Mutating a minibinder against elongation factor 1-beta

The target is elongation factor 1-beta from Nanoarchaeota, or possibly one domain of it: MGRYVVITLKISPNDVDVDLEKVNEKVKEIIKNFGGQYLSHEIQPIAFGLNSLNVKFLYPDQEFNEEELLNQINSIEGVSSSEVISVSLAQL

The starting design is a 90-residue minibinder: SNYELTEEEVFEIGKERLREVVEERGLDPGELKDFKIKELDKEPLSTIYEVTALGRGFEITAFVKAEDKGDHAMITVFPELDEDFLRRNQ

Computed backbone of the complex, before any changes:
Amino acid sequence: MGRYVVITLKISPNDVDVDLEKVNEKVKEIIKNFGGQYLSHEIQPIAFGLNSLNVKFLYPDQEFNEEELLNQINSIEGVSSSEVISVSLAQL
Amino acid sequence: SNYELTEEEVFEIGKERLREVVEERGLDPGELKDFKIKELDKEPLSTIYEVTALGRGFEITAFVKAEDKGDHAMITVFPELDEDFLRRNQ
Repeated sequence: MGRYVVITLKISPNDVDVDLEKVNEKVKEIIKNFGGQYLSHEIQPIAFGLNSLNVKFLYPDQEFNEEELLNQINSIEGVSSSEVISVSLAQL
Repeated sequence: SNYELTEEEVFEIGKERLREVVEERGLDPGELKDFKIKELDKEPLSTIYEVTALGRGFEITAFVKAEDKGDHAMITVFPELDEDFLRRNQ
């Protein structure tokens, strides 16, 4: 029986005008290239007019290069920062 | 598609897996209620679903990947396990 984790990312834009749906499409591709399975996203208010993009994905319960993942996400146009805010165990 | 499972079929599989998970952890699967399914992501040959249920003071989730492999259907179920949740409900 394989062990997996559900990882939640919080991705913060640098401007209220950033198209977070477009950012999500790029995040989805980055996750796929890292061997993750995209699950869902949510756009969540964090301040007046500013939203975050929260993305969930499934990943094997093994070491992965979190720094490289977040660096690639931070390189997306309009992204100010990103962080892992939740890791939940999932089991096949 | 010749081998695509329906959402209803996926739902029944997800519900049964959730019952198995709670039973394996010493909880009563008969207390699970309010089962729901939600499509999370859809591609031509692969769909991801979320199946949830409520128990006594908790929520349990399974992620379900349904694939059309061209000559068979494949389903993979990933029940979410929360160590703190399970400890709180024992």

The site lies mostly on the target's strands. It includes the stretch from Q37 to S40, a largely hydrophobic group made up of Y4, V6 and L58, and the C-terminal segment from S88 to L92, with K28 contributed by a target helix. The binder meets this surface mainly with its own four strands.

All structures and binding effects described here are computed predictions, not measurements. Each trial makes a mutation in the working design, meaning the best binder so far.

Trial 1. Is this binder improved by K65Q? Binder K65, on strand 3, hydrogen-bonds to target Q37. Result: It appears not; predicted binding worsens, and K65 stays. The variant has no reliable bound structure. Glutamine can also form hydrogen bonds, so lysine's reach or charge may be what matters.

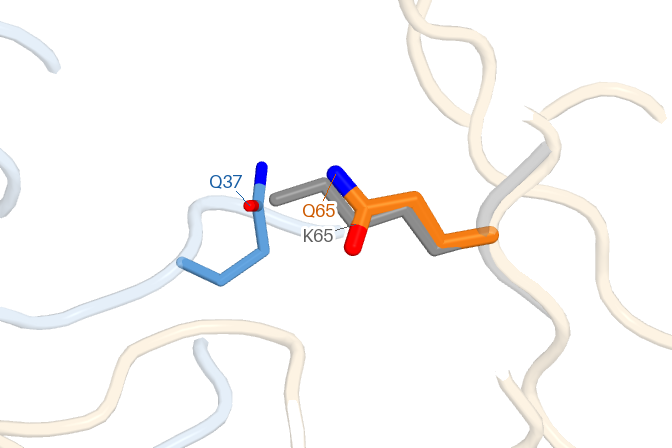
K65Q overlaid on the earlier pose near target Q37, with the old side chain gray, the new one orange and target residues blue. Here and below, any dashes link polar atoms that lie close in one sampled model; some don't hold up in repeat predictions, and the text doesn't count them.

Trial 2. If we make R17L, do we lose predicted affinity? Binder R17, on helix 1, only grazes target Q91 and L92. Result: Yes, predicted affinity falls sharply. The binder cannot be placed with confidence. Such light contacts hardly explain the loss, though a positive charge may suit the target's nearby C-terminus.

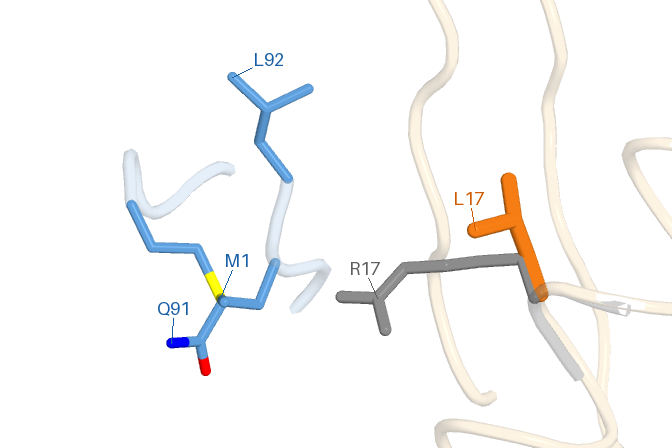
R17L overlaid on the earlier pose, with target M1, Q91 and L92.

Trial 3. Is modelled binding diminished in the F63V variant? Binder F63, on strand 3, rests against target V6 and L39. Result: Yes, it is predicted to be diminished. No dependable pose emerges, but valine is probably too short to cover these hydrophobic side chains as the ring does.

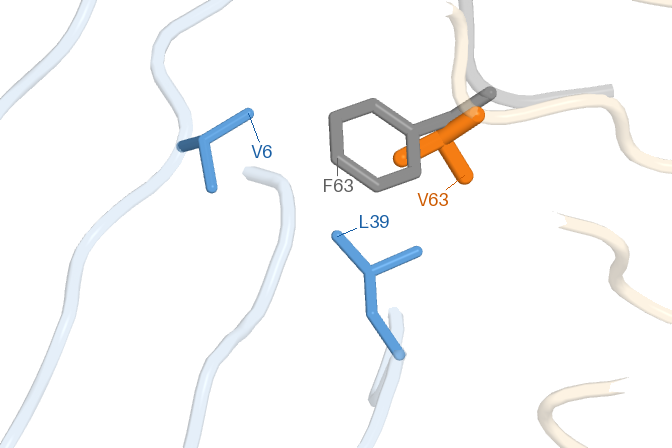
F63V overlaid on the earlier pose, with target V6 and L39.

Trial 4. If the working design acquires F78V, which way would predicted binding move? Binder F78, on strand 4, nestles among target Y4, L58 and L92. Result: Downward, most likely, and by a lot. The new contacts are uncertain; a small, branched side chain presumably leaves much of this hydrophobic patch unfilled.

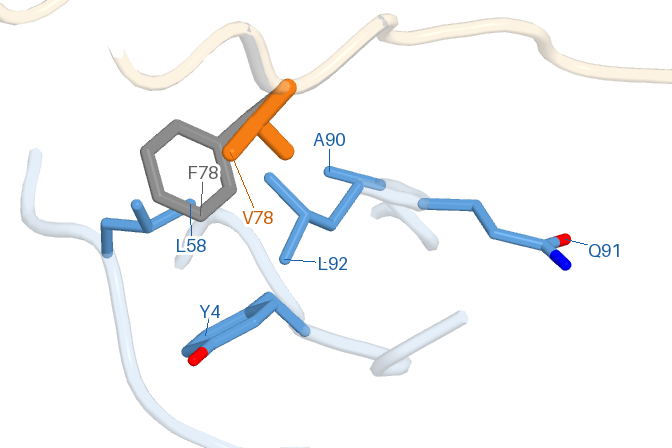
F78V overlaid on the earlier pose, with target Y4, L58 and A90 to L92.

Trial 5. Should we expect V77D to leave binding intact, or change it? Binder V77, on strand 4, just brushes target Q91 and L92. Result: Expect a change for the worse. The model settles on no clear complex. Aspartate is charged and much less suited to strands than valine, so it may unsettle this part of the binder.

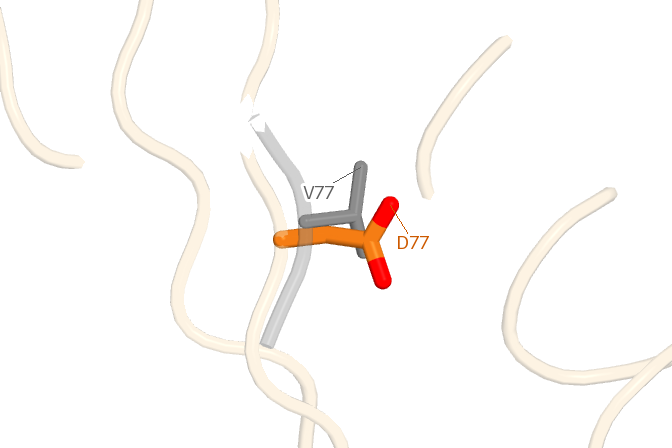
V77D overlaid on the earlier pose, with no target residue close enough to draw.

Trial 6. Is the binder improved by F78M? This puts a flexible hydrophobic chain in place of the ring that meets target Y4, L58 and L92. Result: It appears not; computed binding is far worse. There is no trustworthy pose to inspect. Taken with F78V, this suggests that the patch needs the ring's size or flat shape as well as its hydrophobicity.

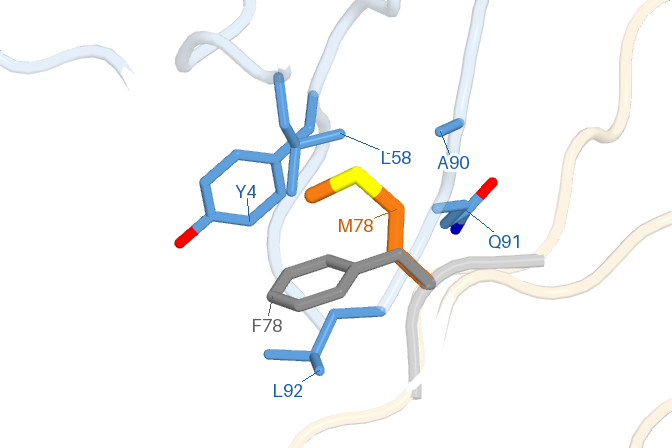
F78M overlaid on the earlier pose, with target Y4, L58 and A90 to L92.

Trial 7. If we make T76Y, do we lose modelled affinity? Binder T76, on strand 4, lies against target L92. Result: Yes, modelled affinity drops steeply. The bound arrangement is unresolved, but the much larger tyrosine may crowd the end of the target chain.

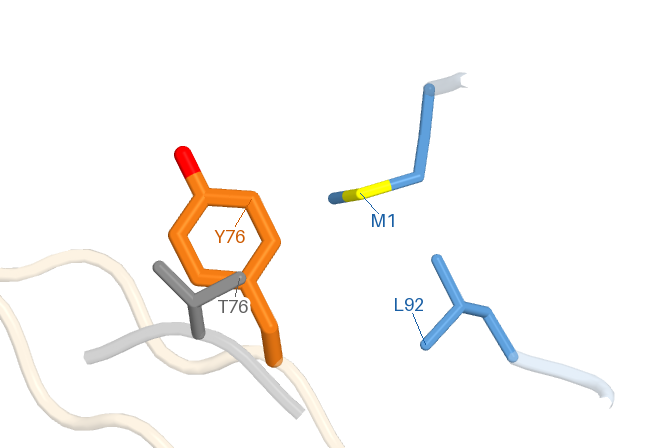
T76Y beside target M1 and L92.

Trial 8. Is predicted binding diminished in the E80P variant? Binder E80, on strand 4, touches and hydrogen-bonds to target S88. Result: No, it is predicted to be about the same, and the working design keeps E80. Proline makes no consistent target contact, and the pose shifts. The backbone hydrogen bonds from binder P79 and L81 to target Q91 and L89 disappear. Binder F78 exchanges target L92 for Q37, while binder F63 gains target L58. The new packing may offset the losses.

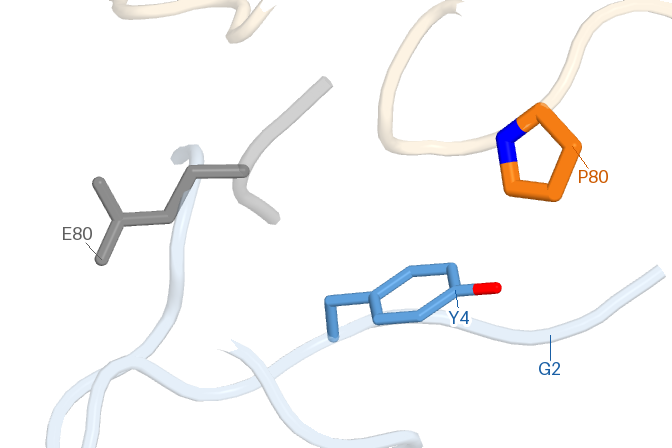
E80P with target G2 and Y4, the earlier binder overlaid on the variant's pose.

Trial 9. If the working design acquires L40M, which way would computed binding move? Binder L40, on strand 1, sits against target L39 and S40. Result: Downward, most likely. The variant's placement is uncertain; leucine's compact branch may fit here better than the longer, more mobile methionine.

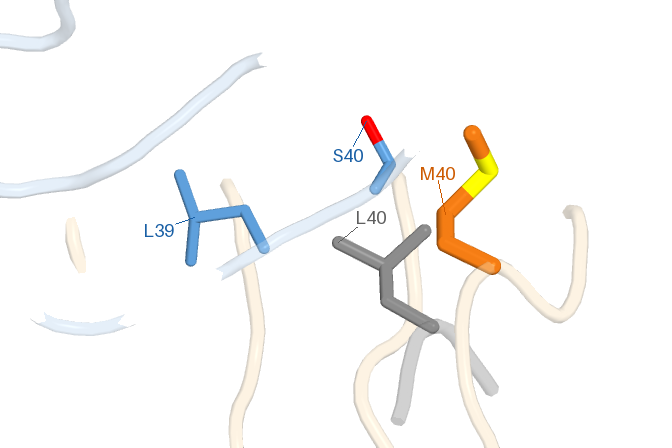
L40M beside target L39 and S40.

Trial 10. Should we expect D41L to leave binding intact, or change it? Binder D41, on strand 1, forms a salt bridge with target K28 and leans on target Y38. Result: Expect a large change for the worse. No reliable complex is predicted. Leucine cannot pair with lysine's charge, so losing the salt bridge is a likely cause.

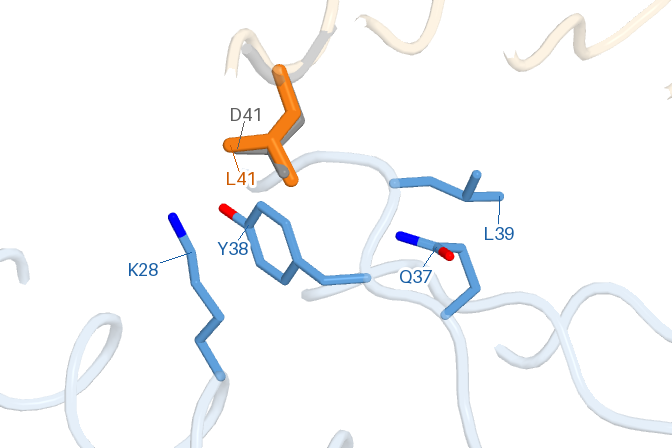
D41L overlaid on the earlier pose, with target K28, Q37, Y38 and L39.

Trial 11. Is the binder improved by R25V? Binder R25, on helix 1, makes only glancing contact with target Q91. Result: It appears so, by a wide predicted margin, and R25V enters the working design. Valine has no persistent contact with the target, so contacts do not explain the gain. Removing a long, charged side chain from the rim may let the binder seat more easily.

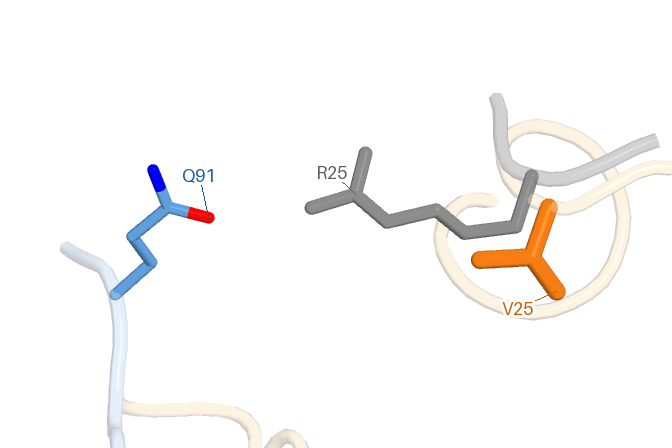
R25V near target Q91.

Trial 12. If we make L81K, do we lose predicted affinity? Binder L81, in the loop after strand 4, shares a backbone hydrogen bond with target L89 and lies against target L89 and Q91. Result: Yes, it is predicted to fall far below that of the R25V working design. The pose is uncertain. Lysine could make the same backbone bond, which points to poorer packing or an unwelcome charge.

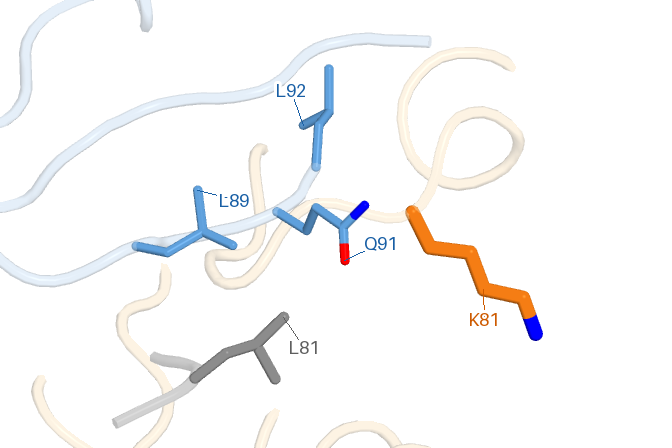
L81K overlaid on the earlier pose, with target L89, Q91 and L92.

Trial 13. Is computed binding diminished in the E80A variant? This trims away the binder side chain that hydrogen-bonds to target S88. Result: Yes, computed binding is diminished. Alanine only skims target V6, L89 and A90, while binder I48 and T76 lose their packing against target Q37 and L92, respectively. Proline also gives up the S88 bond, so the difference may be that alanine brings no compensating packing.

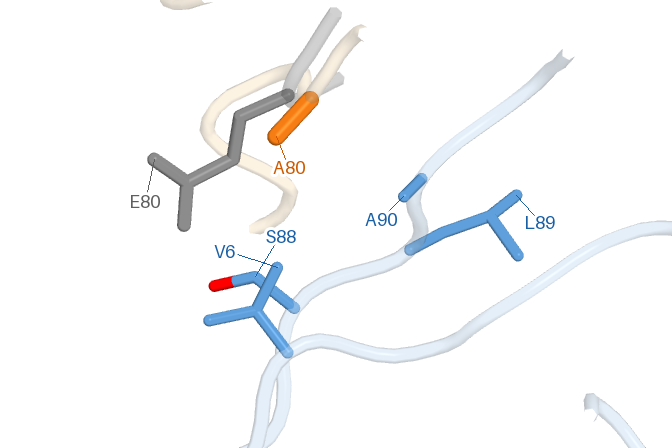
E80A with target V6, S88, L89 and A90.

Trial 14. If the working design acquires P79I, which way would predicted binding move? Binder P79, on strand 4, rests on target Q91 and shares a backbone hydrogen bond with it. Result: Upward, most likely, and by a lot; P79I joins R25V. Isoleucine keeps the backbone bond but not the packing. Binder R17 gains a hydrogen bond to the backbone of target L92, and binder F63 reaches target K56, while binder I48 and T76 lose their packing against target Q37 and L92. Isoleucine suits strands better than proline, so a more regular strand may account for the gain.

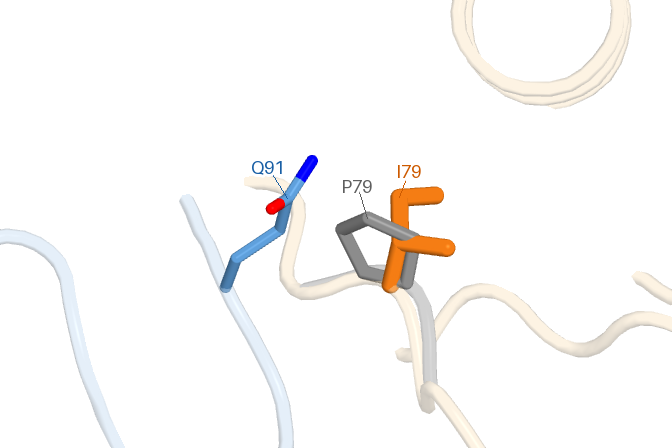
P79I beside target Q91.

Trial 15. Should we expect F63H to leave binding intact, or change it? Binder F63 now contacts target V6, L39 and K56. Result: Expect it to become much weaker. Histidine retains only target L39, suggesting that a smaller, more polar ring cannot cover this surface.

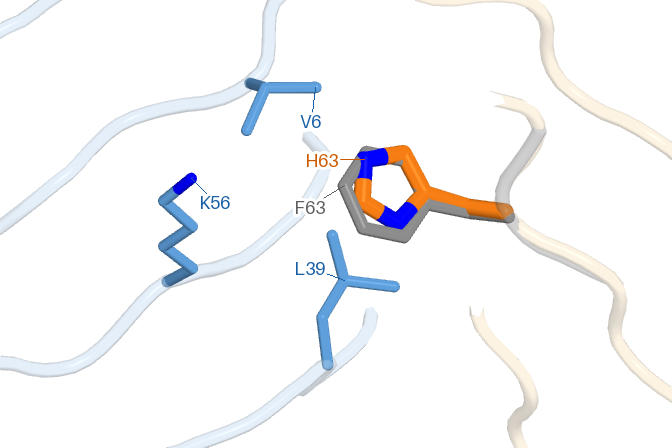
F63H with target V6, L39 and K56.

Trial 16. Is the binder improved by N89V? Binder N89, on helix 2, has no regular contact with the target. Result: It appears so; predicted binding improves, and N89V is carried forward. Valine makes no lasting contact either, so any effect is probably indirect, perhaps through the binder's own fold.

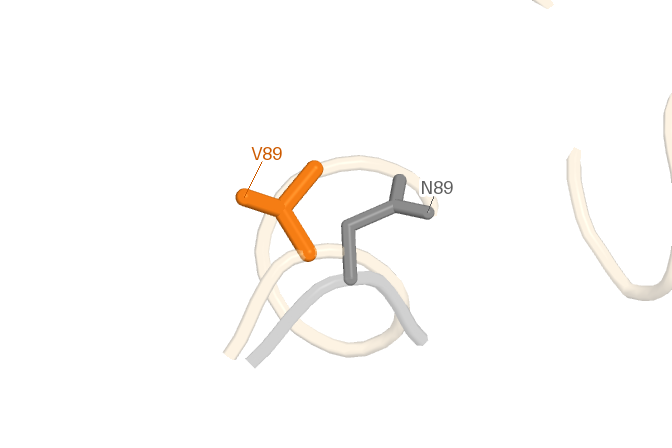
N89V, with no target residue close enough to draw.

Trial 17. If we make L5F, do we lose modelled affinity? Binder L5 sits in a loop and does not consistently touch the target. Result: No, modelled affinity is about the same, and the working design retains L5. Phenylalanine also stays out of the interface, which may be why the swap matters little.

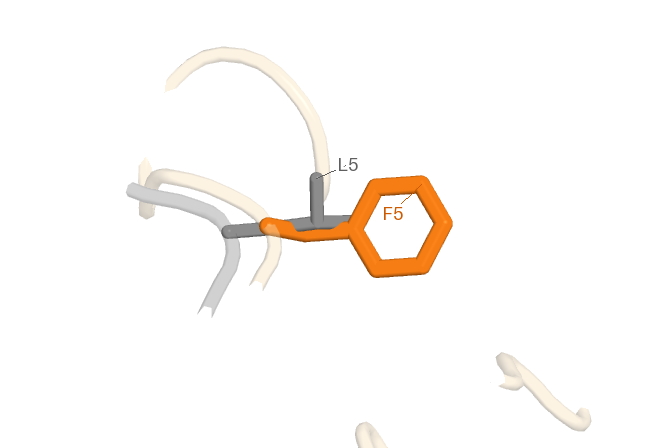
L5F, with no target residue close enough to draw.

Trial 18. Is predicted binding diminished in the L40Y variant? Binder L40 still lies against target L39 and S40. Result: Yes, it is predicted to be greatly diminished, and L40 stays. Tyrosine keeps target S40 but trades target L39 for H41, also hydrogen-bonding to that residue's backbone. Binder E50 gains a hydrogen bond to target S40 and binder E80 a salt bridge with target K56, while binder F78 loses target Y4. The added polar contacts apparently do not repay the lost hydrophobic packing.

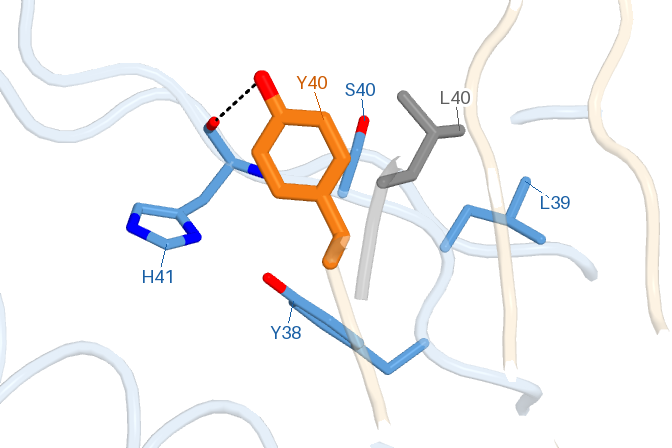
L40Y with target Y38, L39, S40 and H41.

The best design overall is R25V+P79I+N89V, which has a confidently modelled interface and is predicted to bind far better than the start: SNYELTEEEVFEIGKERLREVVEEVGLDPGELKDFKIKELDKEPLSTIYEVTALGRGFEITAFVKAEDKGDHAMITVFIELDEDFLRRVQ

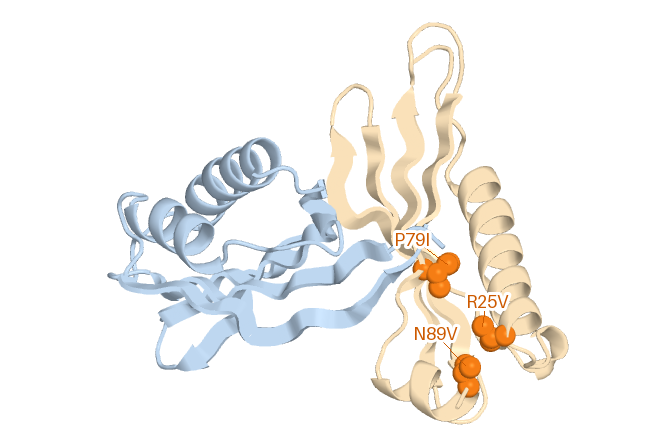
The final complex, with the target pale blue, the binder pale orange and the side chains changed by R25V+P79I+N89V as orange spheres.

What does this target want from a binder? The predictions favor a hydrophobic center, with phenylalanine at binder position 63 against target V6, L39 and K56, and another at 78 against target Y4, L58 and L92. They favor leucine at binder position 40, beside target L39 and S40, and at 81, beside target L89 and Q91. Binder I79 and L81 hydrogen-bond to the target's C-terminal strand, backbone to backbone, and strand-friendly isoleucine is preferred to proline at 79.

Around that center, the favored side chains are polar. Binder D41 pairs with target K28, binder K65 with target Q37, binder E80 with target S88, and binder R17 with the backbone of target L92. The final model also has a salt bridge from binder E43 to target K32, which no trial tests. Outside the direct contacts, valine is favored at binder positions 25 and 89.

On the binder, the predictions argue against giving up either central phenylalanine, enlarging position 40 or 76, putting aspartate at 77 or lysine at 81, trimming 80 to alanine, or removing the charged side chains at 17, 41 and 65.